# A nanobody against a Fusobacterium FecR domain protein

We start with a nanobody of 113 residues set against the FecR C-terminal domain-containing protein of Fusobacterium.

Target sequence: MKRFTLTIFLILNTLIFSSALNRDIDIIDMPLHEVLAVLSKETGKNLICSKEAKDIVIDTYFNKGEDVNSVLQFLAETYDLSLKKENNTTIFIK

Starting nanobody: DVQLVESGGGLVQPGGSLRLSCAASESISSIDSMAWYRQGPGEQRELVAVIVRKDRTYYADSVKGRFTISRDNAKNMVYLLMSNLRPEDTAVYYCNRNGRGPWGQGTQVTVSS

A model of the two together, with the target as the first chain:
């Protein structure tokens, strides 16, 4: 029982660290397609957007350690975009 | 051009509190972000706190847990509540949009016993 609990804890901790931002990211008046390139590099996810969304100006801040899925959802909700996920690809759609 | 006027600075003892205010000459309700910077004697200007859309905030490590940035879009005001002030917080404080000019004259905060 104690051994099973420890295994679950280690698995959860590993997933948390692998899915979190490695540094603070300060985004000052940057078009969405450039923001997604930065986040793709930081997260290893393939992040792209529709043509209609590519030049939306983004101004925000993300802290080191924030959950990546929460960051993507915040971007979508804040800038009135939809997300479509297929495997390791996330598409931001206007 | 938007003019930003800082106020509320002064002389306080260590452990004291101050609330700084930043008044904008034009509406800030459509502005995506505002920030506070500070510049100590002989130092470069450094970022202290940021507020962005949905009132999401960021703080420099040196002020986390002691400073709070907020805004009132109806009044075109941004605030910095500073608590538990330390001598190293002594600086001229500026509000600005993303570190770009023009800069205001700032408001002096001096923390001394």
């Amino acid at each position: 029982m104690k051994r099973f609990t420890l295994t679950i804890f280690l698995i959860l901790n590993t997933l948390i660290f692998s899915s979190a931002l490695n540094r603070d990211i300060d985004i000052i008046d940057m078009p969405l397609h450039e923001v997604l390139a930065v986040l793709s590099k930081e997260t290893g996810k393939n992040l792209i957007c529709s043509k209609e969304a590519k030049d939306i100006v983004i101004d925000t801040y993300f802290n080191k350690g924030e959950d990546v899925n929460s960051v993507l959802q915040f971007l979508a909700e804040t800038y009135d975009l939809s997300l479509k996920k297929e495997n390791n690809t996330t598409i931001f759609i206007k | 051009d938007v003019q930003l006027v800082e106020s509320g600075g002064g002389l306080v003892q260590p452990g004291g509190s101050l609330r700084l205010s930043c008044a904008a000459s034009e509406s800030i309700s459509s502005i995506d972000s505002m920030a506070w910077y500070r510049q100590g004697p002989g130092e470069q200007r450094e970022l202290v706190a940021v507020i962005v859309r949905k009132d999401r905030t960021y703080y420099a490590d040196s002020v986390k847990g002691r400073f709070t940035i907020s805004r009132d879009n109806a009044k075109n005001m941004v605030y910095l509540l500073m608590s538990n002030l330390r001598p190293e917080d002594t600086a001229v404080y500026y509000c600005n949009r993303n570190g770009r000019g023009p800069w205001g004259q700032g408001t002096q905060v001096t923390v001394s016993s």

Every structure here is a model, and every statement about binding is a prediction drawn from it, not a measurement. Numbering runs sequentially along each chain, without an antibody scheme.

The nanobody's CDR2 lies along the target strand carrying Thr60, Tyr61 and Phe62, and reaches the helical residues Phe74, Thr78 and Tyr79. Its Arg56 forms a salt bridge with target Glu66. CDR1 meets target Asp59, while CDR3 touches target Ile28 and Asp29. We make one nanobody swap at a time and compare each variant with the best design so far.

## CDR2 along the helix and strand

We begin with Arg53Ala, and predicted affinity rises. The arginine lies against target Thr78 and Tyr79 and hydrogen-bonds to the Thr78 backbone; alanine keeps only a contact with Thr78. Meanwhile, nanobody Val50 and Tyr58 gain contacts with target Tyr61, so a smaller residue may let the loop settle better. We keep Ala53.

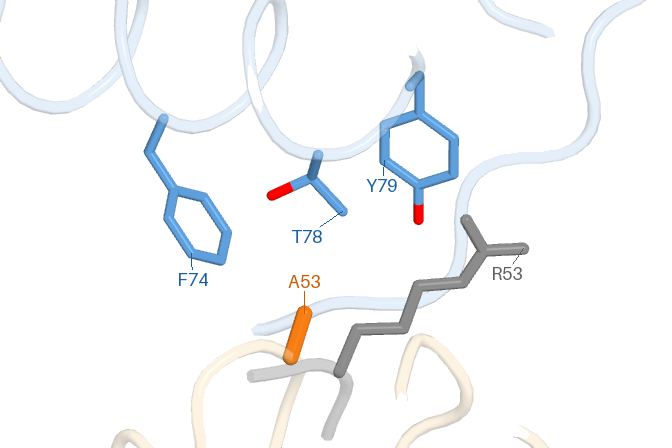
Arg53Ala beside target Phe74, Thr78 and Tyr79, with the old side chain gray, the new one orange and target residues blue. Throughout, dashed lines are the polar contacts of just the one model drawn; a bond that most other predictions lack is treated as absent in the text.

With Tyr58Gly, predicted affinity rises sharply. The tyrosine touches target Tyr61, Phe62, Asn63 and Glu66, whereas glycine only grazes Tyr61 and Asn63. But the backbone of nanobody Thr57 now hydrogen-bonds to target Asn63, and nanobody Asp32 no longer sits near the like charge of target Asp59. Removing the ring plausibly allows a better seating. Gly58 stays.

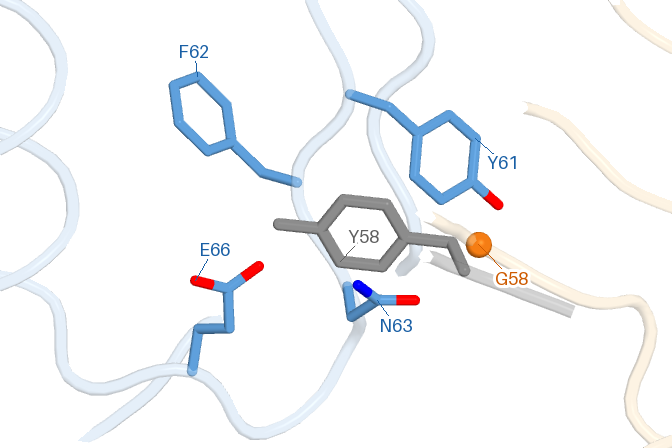
Tyr58Gly with target Tyr61, Phe62, Asn63 and Glu66.

## Around the aspartates and Tyr61

Arg100Tyr, in CDR3, makes predicted affinity fall steeply. The arginine forms salt bridges with target Asp29 and Asp59, and with tyrosine the model finds no reliable placement. A neutral ring cannot supply that charge pairing.

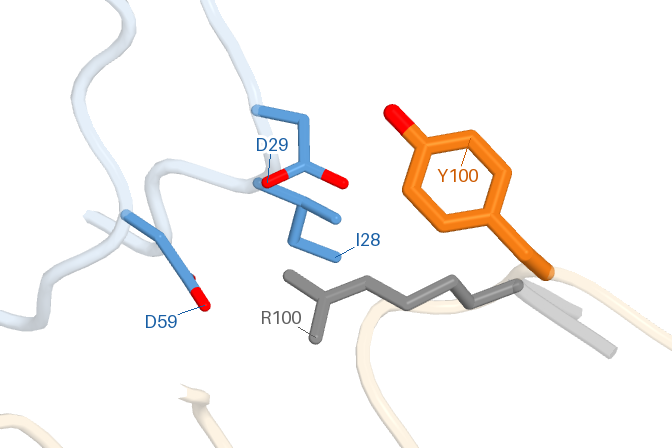
Arg100Tyr laid onto the earlier design's pose, with target Ile28, Asp29 and Asp59.

Next is Val50Asn, in CDR2, where predicted affinity falls a long way. Valine rests against target Tyr61, while the asparagine variant has no dependable pose. A polar amide probably suits that aromatic surface poorly.

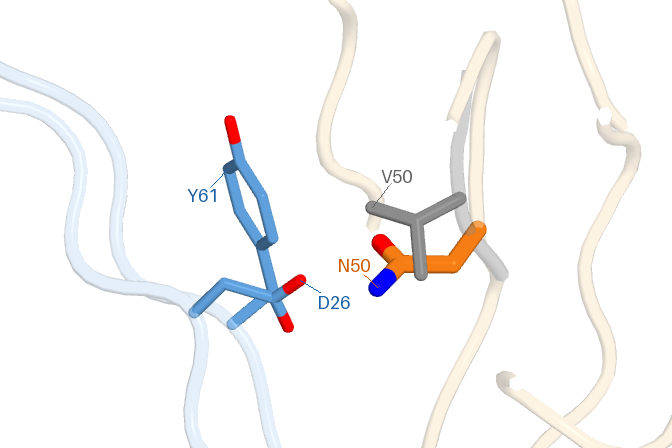
Val50Asn with target Asp26 and Tyr61.

For Ser33Arg, in CDR1, predicted affinity rises. Serine hydrogen-bonds to target Asp59. Arginine reaches further, lying along target Ile28, Asp59 and Thr60 and pairing with Asp26, which nanobody Arg97 lets go. Nanobody Ile31 also meets target Thr78, and Ala53 meets target Phe74. A long, positive side chain seems to suit this partly greasy, partly acidic surface. Arg33 joins the best design so far.

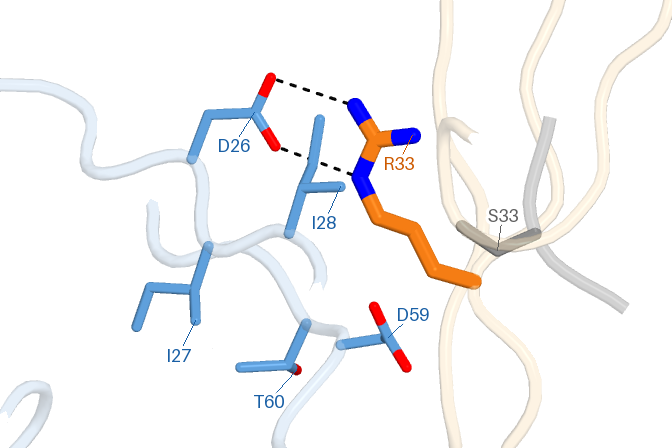
Ser33Arg with target Asp26, Ile27, Ile28, Asp59 and Thr60.

Arg100Val brings a large fall in predicted affinity. The salt bridges to target Asp29 and Asp59 disappear, and valine makes no lasting contact. Again, this position appears to need charge and reach.

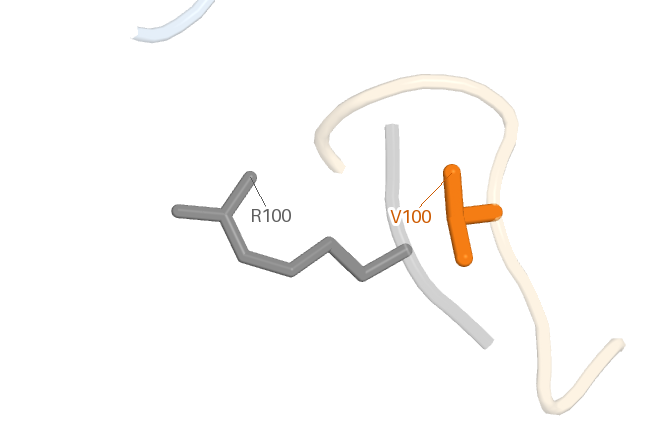
Arg100Val, with the old binder laid onto the new pose and no target residue close enough to draw.

## Glu66, Ile28 and the strand between

When we try Arg56Gly, predicted affinity falls heavily. This CDR2 arginine lies against target Phe62 and Phe74 while pairing with Glu66. Glycine offers neither surface nor charge, and the model cannot place the variant with confidence.

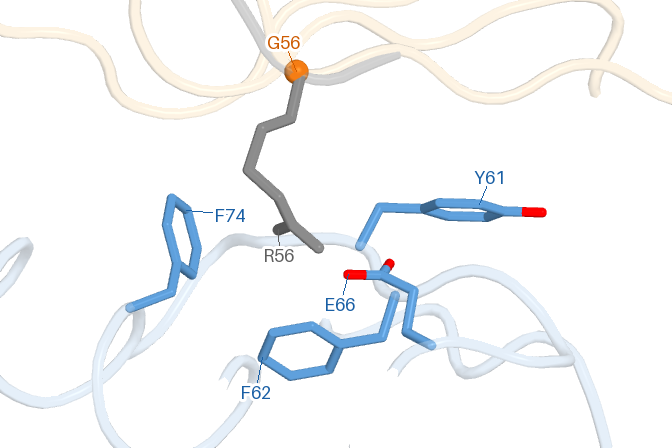
Arg56Gly laid onto the earlier design's pose, with target Tyr61, Phe62, Glu66 and Phe74.

Asn98Arg, in CDR3, lowers predicted affinity. Asparagine touches target Asp59; arginine forms a salt bridge there and also touches Ile28 and Asp29. However, nanobody Arg33 loses contact with target Asp59 and Thr60, suggesting that the newcomer disturbs an arrangement already in place.

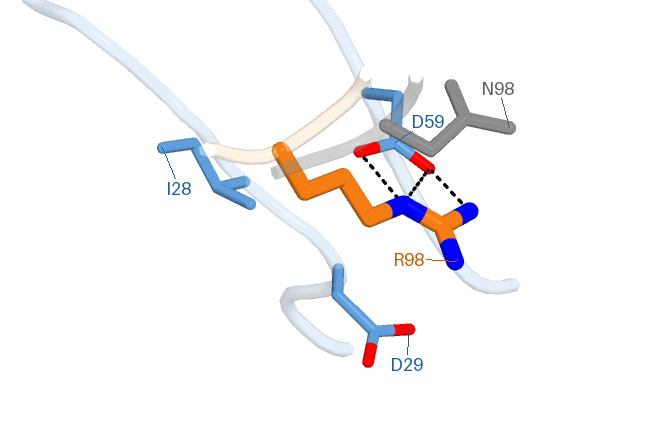
Asn98Arg with target Ile28, Asp29 and Asp59, the old binder laid onto the new pose.

Next door, Gly99Leu sees predicted affinity fall. Glycine only skims target Ile28, and leucine makes a real contact with it. Yet nanobody Arg33 leaves target Thr60, and Arg100 no longer lies against target Asp29. The added bulk may unsettle these neighbors.

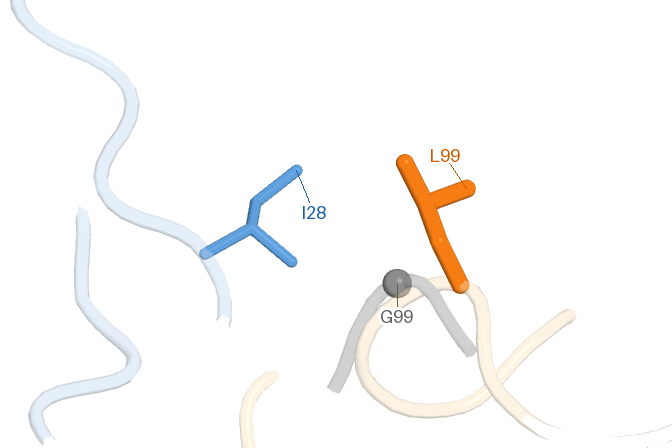
Gly99Leu beside target Ile28.

We return to Arg100Tyr, now with Arg33 present, and predicted affinity falls. This time there is a pose to inspect: tyrosine has no steady target contact, and arginine's pairing with target Asp29 and Asp59 is gone, a likely cause.

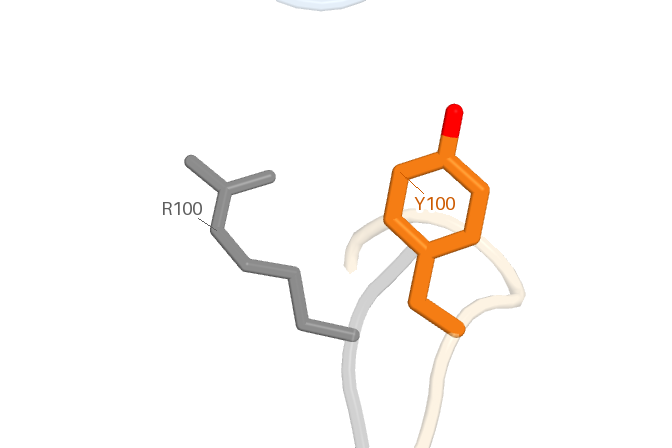
Arg100Tyr, with the old binder laid onto the new pose and no target residue near enough to draw.

With Val52Thr, in CDR2, the fall in predicted affinity is large. Both side chains touch target Thr60, so the local contacts do not explain it. Elsewhere, nanobody Ile31, Arg33 and Ala53 lose contacts. Perhaps a hydroxyl is unwelcome where a methyl group sat.

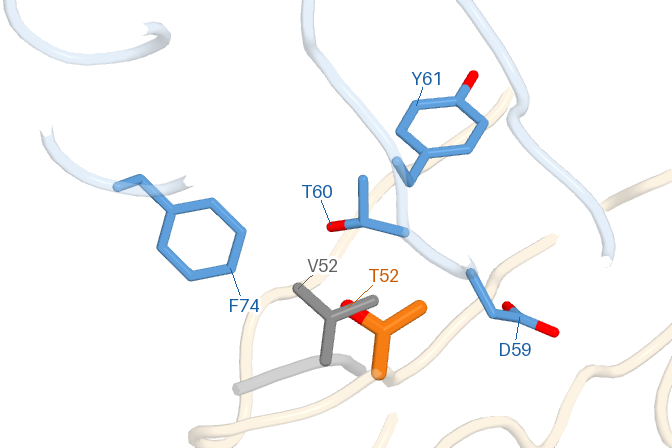
Val52Thr with target Asp59, Thr60, Tyr61 and Phe74.

## The helix face and the acidic sites

Ala53Arg restores the starting residue, and predicted affinity falls. Alanine touches target Phe74 and Thr78. Arginine trades Phe74 for Tyr79 and regains its hydrogen bond to the Thr78 backbone, but nanobody Ile31 loses target Thr78, and Arg33 loses target Asp59 and Thr60. Both directions of this swap suggest that a small residue fits better.

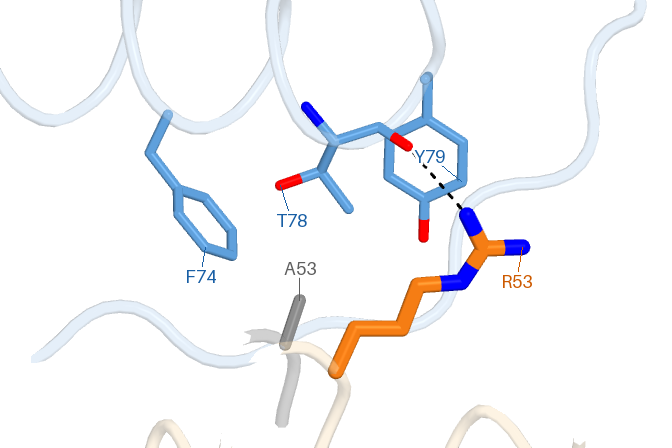
Ala53Arg with target Phe74, Thr78 and Tyr79.

Under Arg33Val, predicted affinity falls steeply. Arginine spans target Asp26, Ile28, Asp59 and Thr60, while the valine variant finds no convincing pose. Valine lacks both arginine's charge and serine's hydrogen bonding, which may matter among aspartates.

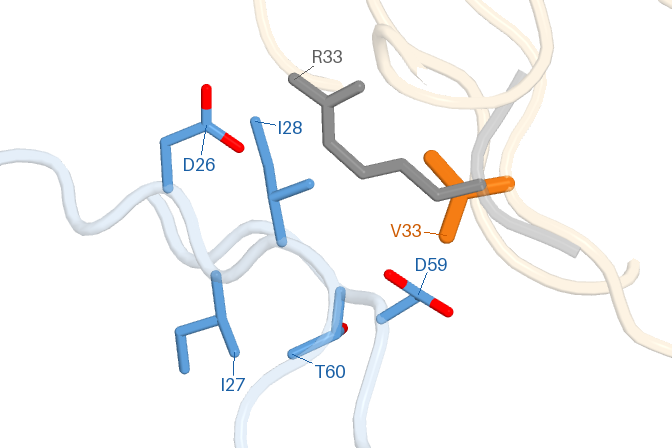
Arg33Val with target Asp26, Ile27, Ile28, Asp59 and Thr60.

Arg56Asp sends predicted affinity far down, and the pose becomes uncertain. Aspartate would bring a negative charge toward target Glu66, and is probably too short to cover Phe62 and Phe74 as arginine does.

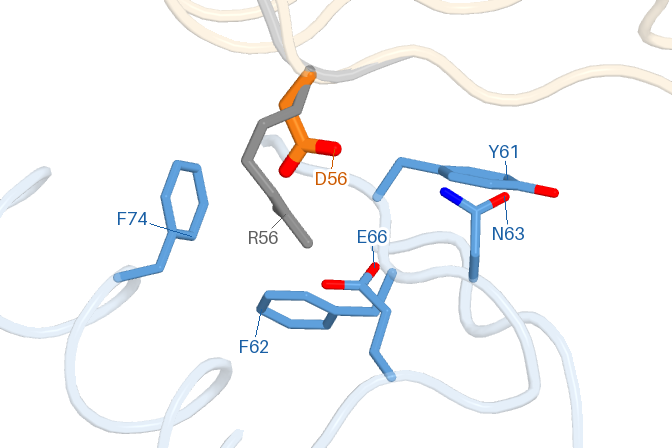
Arg56Asp laid onto the earlier design's pose, with target Tyr61, Phe62, Asn63, Glu66 and Phe74.

What about Arg56Lys? Predicted affinity falls, though less than with glycine or aspartate. Lysine keeps target Glu66 and Phe74 and hydrogen-bonds to the Tyr61 backbone, but loses Phe62. Charge seems to be only part of the job, with arginine's flat guanidinium group better suited to aromatic rings.

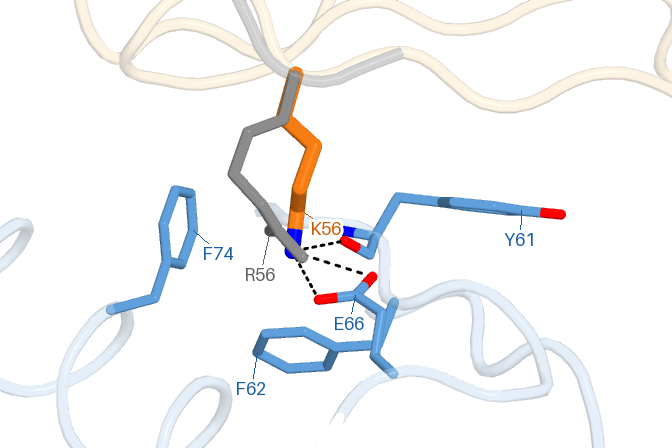
Arg56Lys with target Tyr61, Phe62, Glu66 and Phe74.

Predicted affinity falls with Asn98Lys. Lysine gives up asparagine's contact with target Asp59, touches Ile28 and pairs with Asp29. As with arginine here, nanobody Ile31 loses target Thr78 and Arg33 loses target Thr60. A long, positive residue apparently costs more than its salt bridge returns.

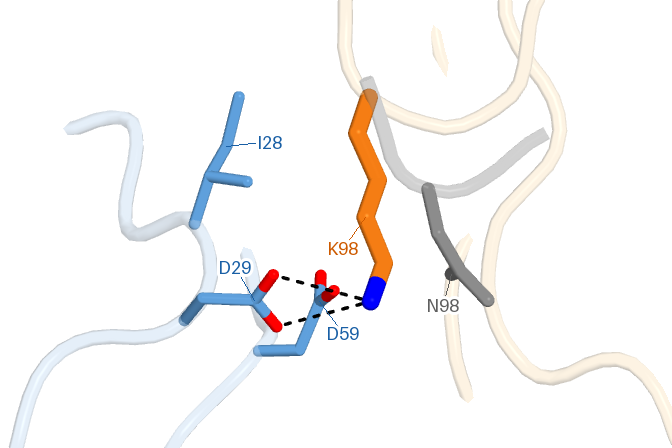
Asn98Lys with target Ile28, Asp29 and Asp59, the old binder laid onto the new pose.

Lys54Arg, in CDR2, leaves predicted affinity essentially unchanged. Lysine hardly reaches target Phe74 and Glu77; arginine rests on the former and pairs with the latter. These added contacts bring no clear benefit, and we keep Lys54.

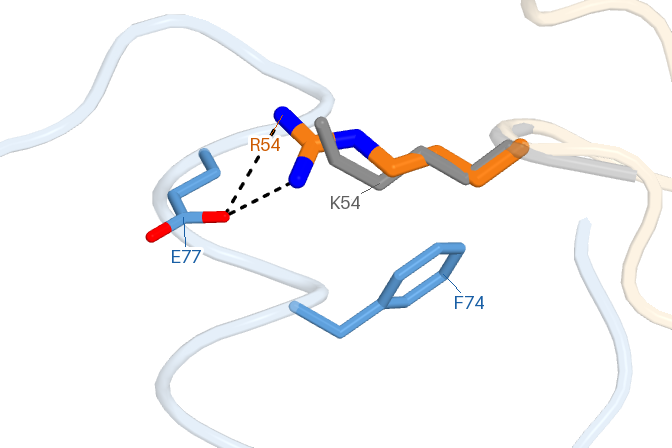
Lys54Arg with target Phe74 and Glu77.

## What this target wants

The best design overall carries Ser33Arg, Arg53Ala and Tyr58Gly. Its modeled interface is confident, and its predicted affinity is far above the start.

Final nanobody: DVQLVESGGGLVQPGGSLRLSCAASESISSIDRMAWYRQGPGEQRELVAVIVAKDRTGYADSVKGRFTISRDNAKNMVYLLMSNLRPEDTAVYYCNRNGRGPWGQGTQVTVSS

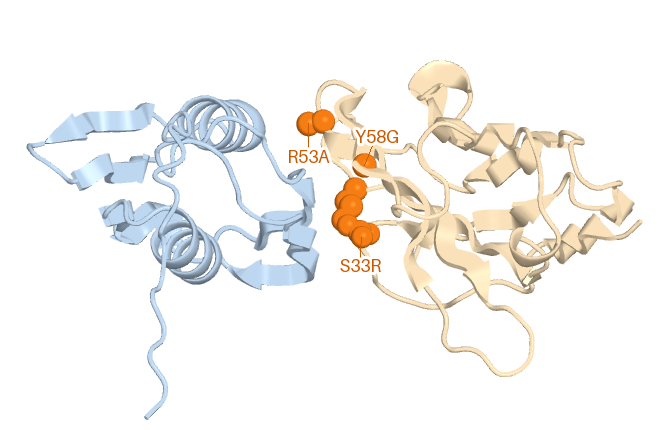
The final complex, with the target pale blue, the nanobody pale orange and side chains that differ from the start as orange spheres.

The predictions favor arginine at nanobody positions 33, 56 and 100: the first for target Asp26 and the surface beside it, the second for Glu66, Phe62 and Phe74, and the third for Asp29 and Asp59. They favor nonpolar valines at 50 and 52, against target Tyr61 and Thr60. They also favor small residues at 53 and 58, where less bulk appears to improve the fit to the helix and strand. Position 54 accepts either lysine or arginine.

They argue against removing those key positive charges, making the valines polar, or crowding CDR3 with long side chains at 98 and 99. On this target, a new contact is worth judging by what it does to the rest of the interface.